Designing a small binder for a Nif11 domain

How can a small protein cover a patch of greasy side chains and still satisfy the polar groups around it? That was the problem posed by this Nif11 domain-containing protein from Cyanobacteriota, whose helices presented leucines, valines, isoleucines and phenylalanines beside charged residues and an exposed loop backbone.

The target sequence: MSKENALSFLQQAAADPELKSQVQGAEQASDLINLGETQGYAFSPDHVREAIPELKAQRSFFGDLVEAILELFSPNHDNYPATGVQPFSGDAPHR

The starting binder, a helical miniprotein of 75 residues: NRLLRALLAEGKPEVLDELSAEERERMYDILWKMIILLYVFLIEAELDGDRRMIRRTRRYIRNAKRSIRKIQAMQ

The predicted pose of the binder on its target:
């Protein structure tokens, strides 16, 4: 059971059509972990969380998609009352 | 990516109609891989107890699955 098993499972799931279909059926965190165990990859939710920085640091396909997801989450945080220096950044042509 | 935001965050699969067949095929592959990663982030959100992130991530997953089904129907 390891972070490396989590990474290996995720890489296989991205490439294997049968695994992708089974991931589509998942509805919660335990479903993904159980699927990995079925494929011979033992890992825990903590190992998945530990794998995220490595996925992000890779200059591979996953690294680009991780950054895309983080950008999607960032704009959704605009609904919070974050009242930074909006007038300066919004009106300046370049600063 | 603006296209991913429209498909996942805004739930607007009709933007797929504007893509060429080659572009839709690439988007199909991207969306499948995005679903895998969205489940990874769902696991993190559940560990952290971040209920807003849990709901947001599940919504993105649902929207991604809808877009995949639309692409499959167009092919």
């Amino acid at each position: 059971m390891s972070k490396e098993n989590a990474l290996s499972f995720l890489q296989q799931a991205a490439a294997d059509p049968e695994l992708k279909s089974q991931v589509q059926g998942a509805e919660q965190a335990s479903d993904l972990i159980n699927l990995g165990e079925t494929q011979g990859y033992a890992f825990s939710p903590d190992h998945v969380r530990e794998a995220i920085p490595e996925l992000k640091a890779q200059r591979s396909f996953f690294g680009d998609l991780v950054e895309a997801i983080l950008e999607l989450f960032s704009p959704n945080h605009d609904n919070y009352p974050a009242t930074g220096v909006q007038p300066f950044s919004g009106d300046a042509p370049h600063r | 990516n603006r296209l991913l935001r429209a498909l996942l965050a805004e739930g607007k699969p009709e933007v797929l109609d504007e893509l060429s067949a080659e572009e839709r095929e690439r988007m199909y592959d991207i969306l499948w891989k995005m679903i895998i990663l969205l489940y990874v982030f769902l696991i993190e959100a559940e560990l952290d107890g971040d209920r807003r992130m849990i709901r947001r991530t599940r919504r993105y997953i649902r929207n991604a699955k809808r877009s995949i089904r639309k692409i499959q129907a167009m092919q």

Every structure and every effect on binding here came from a computer prediction, and none was measured. The binder laid its third helix across the site, with its first and fourth helices at the edges. All changes were to the binder, each made on the current lead, initially the starting design.

The first mutant combined F41->V, D48->E and Y60->F. F41 had lain against target I52, V66, I69, L70 and F73, D48 had paired with target R49, and Y60 had hydrogen-bonded to the backbone of target L72. The modelled interaction stayed about the same, so the lead stood. The salt bridge and hydrogen bond disappeared, while the valine met target F73, P87 and F88. New contacts may have offset the losses.

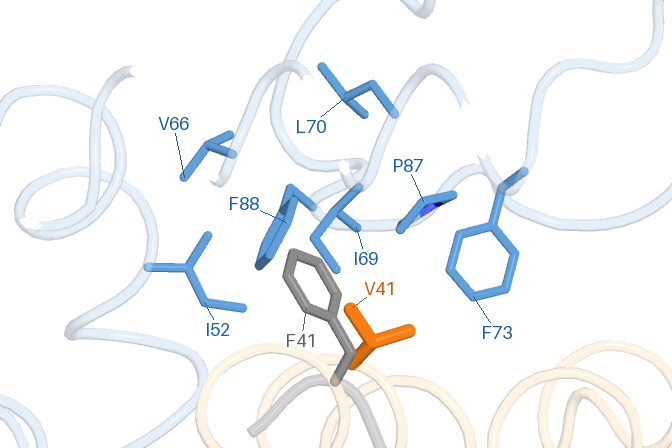
F41->V beside target I69, F73, P87 and F88, with the old side chain gray, the new one orange and target residues blue. Only one of the repeated predictions is pictured each time, with dashes for its possible hydrogen bonds; the description keeps to bonds found in a majority of the models.

N1->S altered the binder's tip, where asparagine had only grazed target E71. The modelled interaction got stronger, and this became the current lead. Serine hydrogen-bonded to E71, a possible explanation, although that bond did not persist in later models.

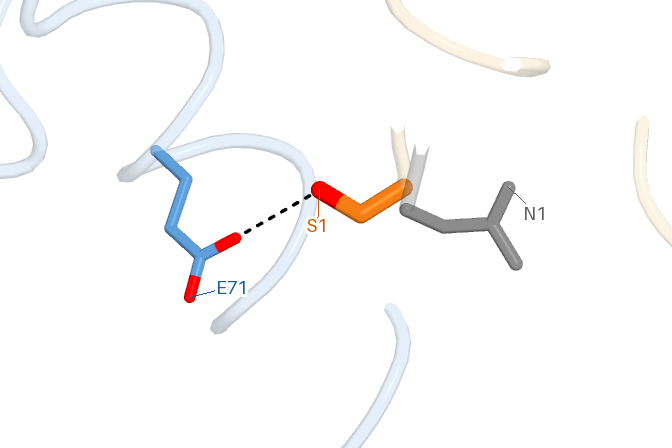
N1->S beside target E71.

Next came I35->L, Y39->F and R56->M. I35 had brushed target V23, while Y39 and R56 had hydrogen-bonded to the backbones of target A26 and F73, respectively. Together they strengthened the modelled interaction and were kept. Both bonds went, but leucine and phenylalanine settled against V23, methionine stayed on F73, and binder Q72 gained a hydrogen bond to target Q24. Better nonpolar packing plausibly helped, though no single change could be credited.

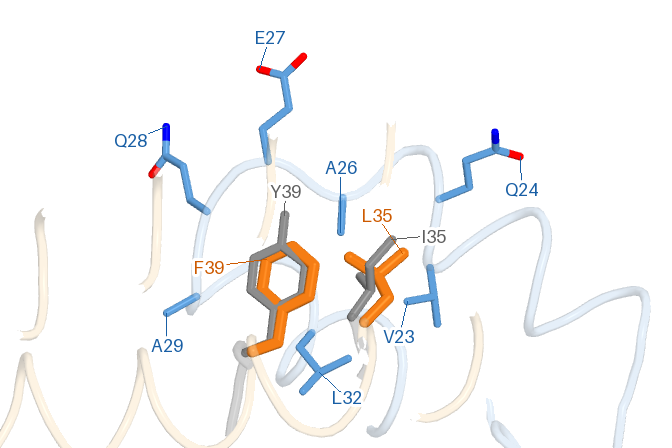
Y39->F and I35->L near target V23, A26, Q28 and L32.

Another mutant carried L47->I, I68->M and R69->P. L47 had rested on target P45, D46 and R49, and the other two had hardly reached target Q24. The modelled interaction got weaker. Isoleucine kept the same partners and methionine reached Q24, but binder Q72 lost its bond there. Proline, lacking a backbone NH, may have disturbed the fourth helix.

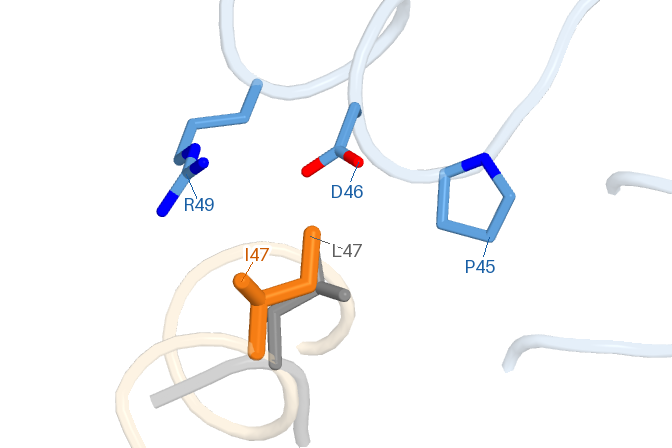
L47->I beside target P45, D46 and R49.

L35->K, F41->I and D48->N replaced the leucine on target V23, the ring among target I52, I69 and their neighbours, and the acid paired with target R49. The modelled interaction became much weaker. Isoleucine shifted toward target P87 and F88, and asparagine hydrogen-bonded to R49. The new lysine bonded to the backbone of target Q24 and A26, while binder K65 lost those same bonds. That displacement may have been costly, but it was not tested alone.

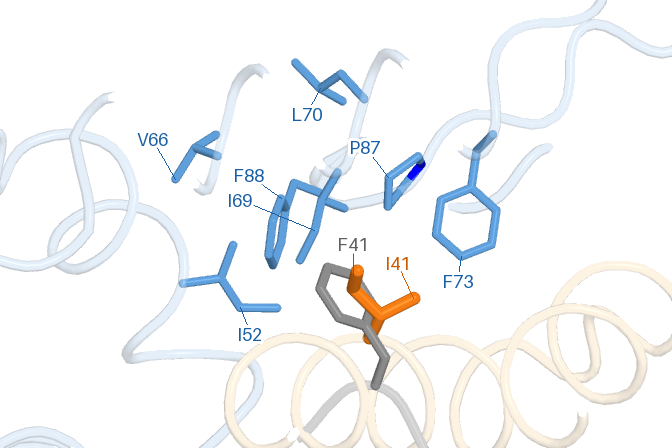
F41->I among target I52, I69, F73, P87 and F88.

M27->Q changed a third-helix residue with no consistent target contact. The modelled interaction strengthened, making this the current lead. Glutamine had no steady partner either, so the contacts did not explain the gain.

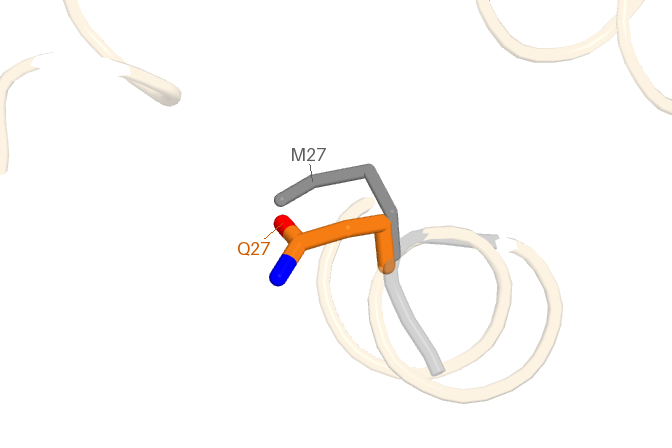
M27->Q, with no target residue close enough to be drawn.

K33->M removed the charge from a side chain lying along target F61, F62 and L65. The result was a weaker modelled interaction. Methionine kept those neighbours and added target A14, which binder I36 ceased to touch. Lysine perhaps suited this edge by offering a greasy stem with a water-loving tip.

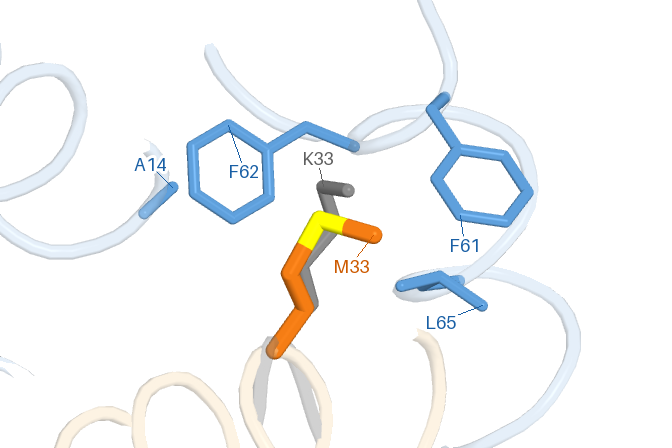
K33->M near target A14, F61, F62 and L65.

K65->N shortened the fourth-helix lysine that hydrogen-bonded to the backbone of target Q24 and A26. The modelled interaction got far weaker. Asparagine scarcely touched Q24 and made neither bond, probably because it lacked the reach to those carbonyls.

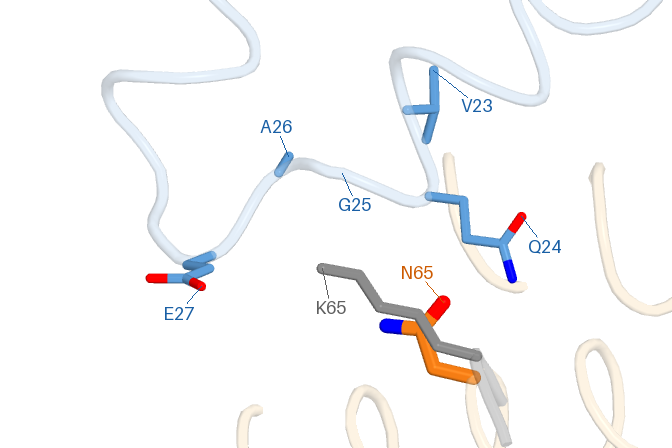
K65->N beside target Q24, G25 and A26.

Farther along that helix, Q72->E replaced the amide bonded to target Q24 with an acid. This weakened the modelled interaction. The bond vanished, suggesting that glutamine had served as a hydrogen donor, which charged glutamate cannot do.

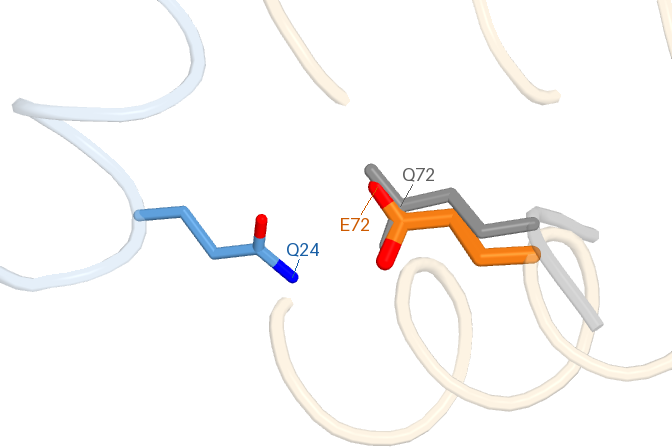
Q72->E beside target Q24.

E44->R reversed the charge of a residue lying against target R49 and I52. The modelled interaction was essentially unchanged, and the lead stayed. Arginine touched the same residues, so the side chain's stem seemed to matter more than its charge.

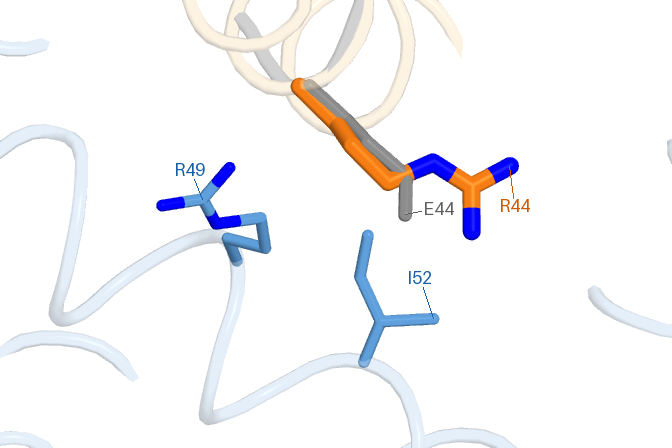
E44->R beside target R49 and I52.

M34->S, L42->F and I43->L came together. M34 had covered target L65 and I69, L42 had touched target A29, and I43 had met target A29, I33, P45 and V48. The modelled interaction weakened. Leucine kept its predecessor's partners and phenylalanine added target Q28, but serine barely reached L65 or I69. Uncovering that greasy patch was one plausible cause.

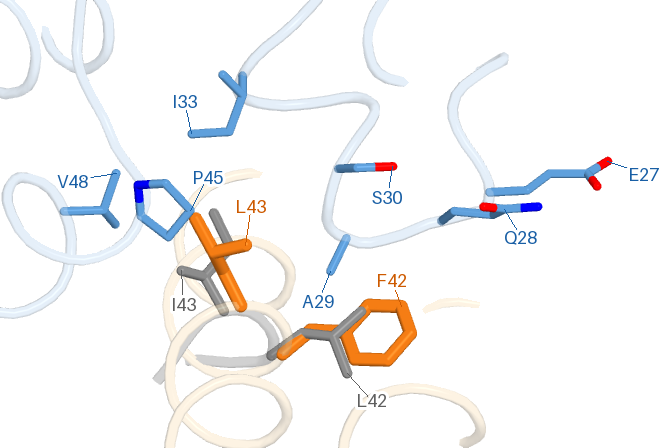
I43->L and L42->F near target Q28, A29, I33, P45 and V48.

K65->E put an acid in place of the lysine bonded to the backbone of target Q24 and A26. A much weaker modelled interaction followed. Glutamate only skimmed the loop and had no hydrogen to offer its carbonyls. Together with the asparagine result, this suggested a need for a long, positively charged donor.

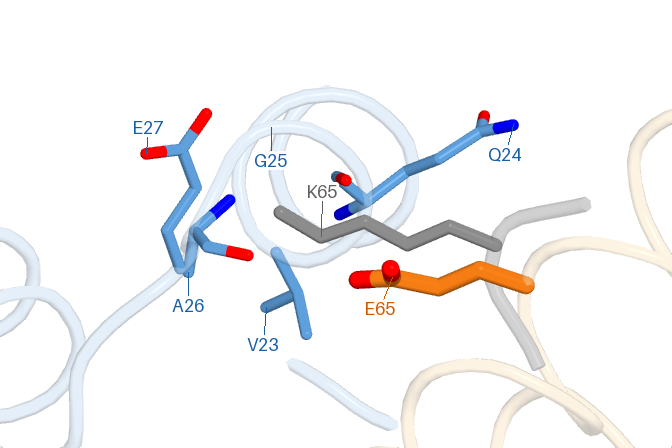
K65->E near target V23, Q24, A26 and E27.

The next mutant joined A21->P, W32->Q and Y60->F. A21 had no steady partner, W32 had leaned on target K20 and Q24, and Y60 had packed against target L72 and F73 while bonding to the L72 backbone. The modelled interaction got stronger, and all three entered the current lead. Proline stayed clear of the target, glutamine retained K20, and phenylalanine kept the packing without the bond. Binder D29 gained a salt bridge to target K20 and binder L35 reached target Q24, perhaps because the bulky tryptophan was gone, though its role was not isolated.

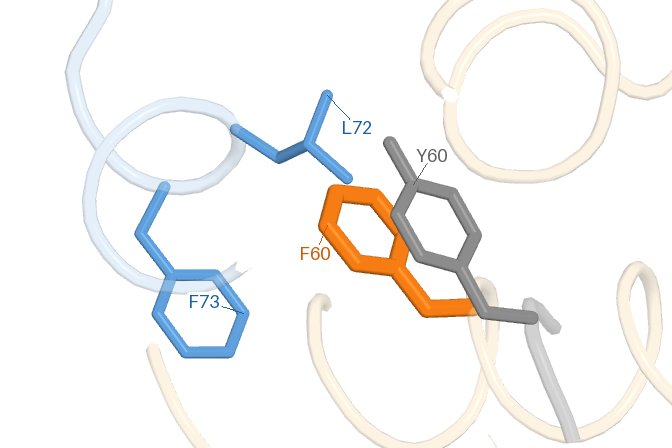
Y60->F beside target L72 and F73.

L47->M swapped the leucine on target P45, D46 and R49 for a more flexible chain. The modelled interaction held level, and leucine was retained. Methionine met the same residues, apparently filling the space equally well.

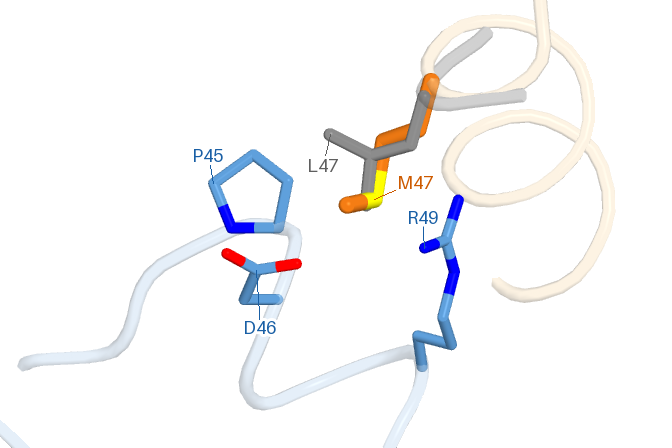
L47->M beside target P45, D46 and R49.

I36->H altered a residue nestled among target A13, V23 and F62. The modelled interaction weakened sharply. Histidine hydrogen-bonded to the A13 backbone and reached target K20, but lost F62. One would infer that the bond did not repay placing a polar ring in a greasy hollow.

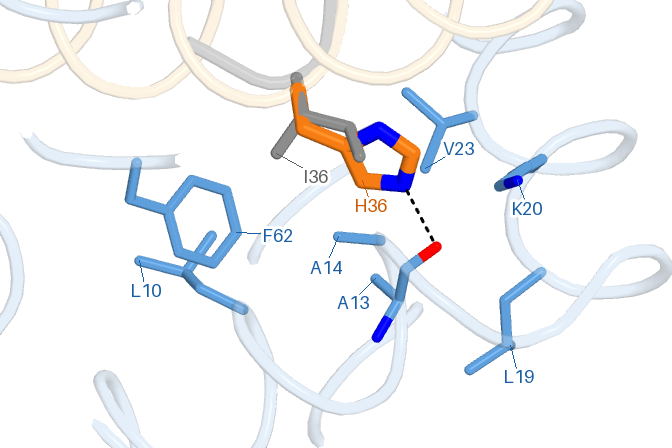
I36->H among target A13, K20, V23 and F62.

F39->L, M56->R and F60->N were made together. F39 had spanned target V23, A26, E27, Q28 and L32, M56 had touched target F73, and F60 had covered target L72 and F73. The modelled interaction came out weaker. Leucine held only L32, asparagine made little contact, and arginine left F73 for a salt bridge with target D78. The new ion pair apparently could not replace the lost packing.

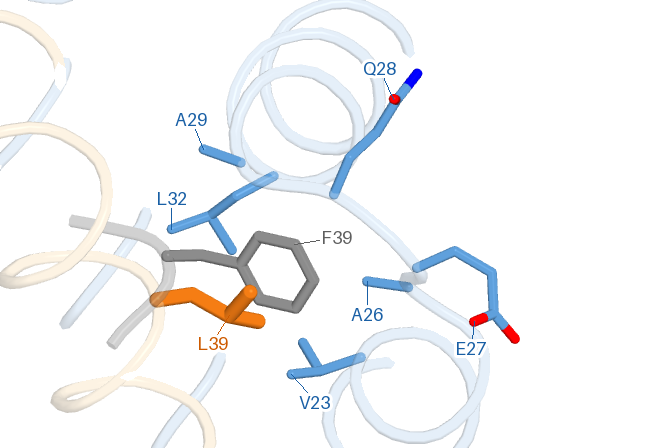
F39->L near target V23, A26, Q28 and L32.

L37->A trimmed a side chain that reached target F62, L65, V66 and I69. The modelled interaction got weaker. Alanine touched only F62, probably leaving a gap over the others.

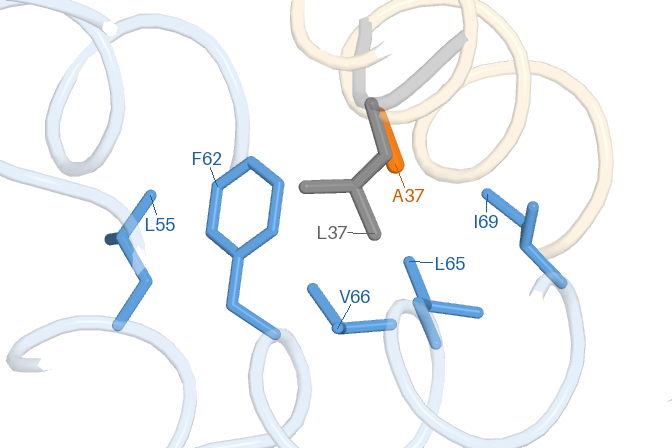
L37->A near target F62, L65, V66 and I69.

S1->T, K33->F and L47->Y were combined. S1 had no steady contact by then, K33 lay on target A14, F62 and L65, and L47 on target P45, D46 and R49. The modelled interaction became far weaker. Threonine found no partner, tyrosine bonded to D46 but left P45, and phenylalanine traded F62 for target K20 and F61. Binder I36 also lost F62. The rings may have fitted poorly, though their effects could not be separated.

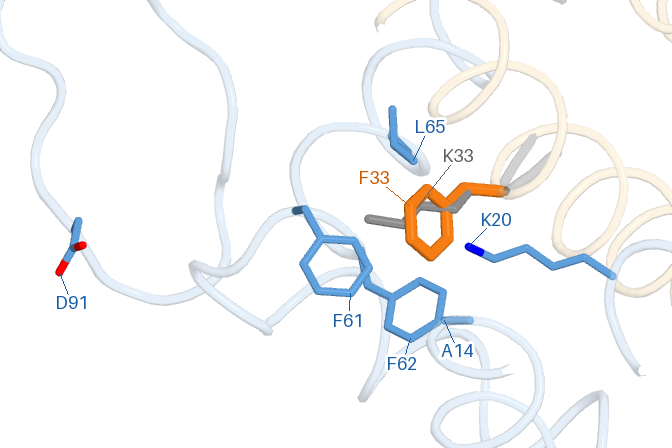
K33->F near target A14, K20, F61, F62 and L65.

The best design overall was therefore the lead formed by adding A21->P, W32->Q and Y60->F to N1->S, I35->L, Y39->F, R56->M and M27->Q. Its modelled interaction was far stronger than the starting design's, and its interface was predicted with confidence.

Its sequence: SRLLRALLAEGKPEVLDELSPEERERQYDILQKMLILLFVFLIEAELDGDRRMIRMTRRFIRNAKRSIRKIQAMQ

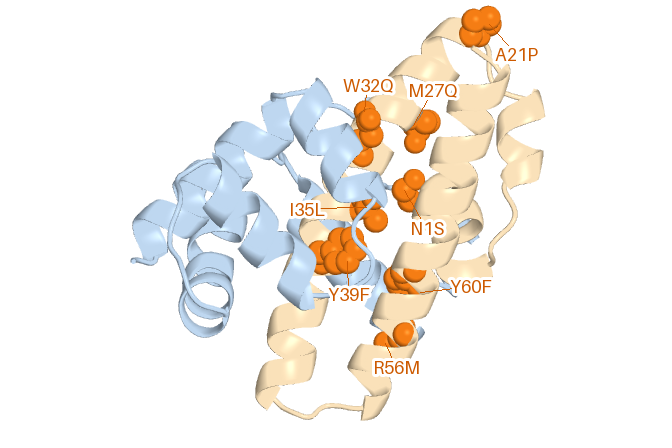
The final complex, with the target pale blue, the binder pale orange and side chains that differ from the start as orange spheres.

So what did this target want? The predictions favored a nonpolar face on the binder's third helix, with I36 against target A13, V23 and F62, and a full-sized L37 over target L65, V66 and I69. Binder M34, L35, F39, V40, F41 and I43 extended that face, and M56 and F60 covered target F73, though none of these was tested alone. Around the rim, the predictions favored K65 reaching the backbone of target Q24 and A26, an amide at binder position 72 for target Q24, and lysine at binder position 33. Binder position 44 tolerated either charge, and 47 took leucine or methionine. The changes they disfavored were shrinking L37, putting a polar ring at position 36, shortening K65, and placing acids at the binder positions bonded to target Q24.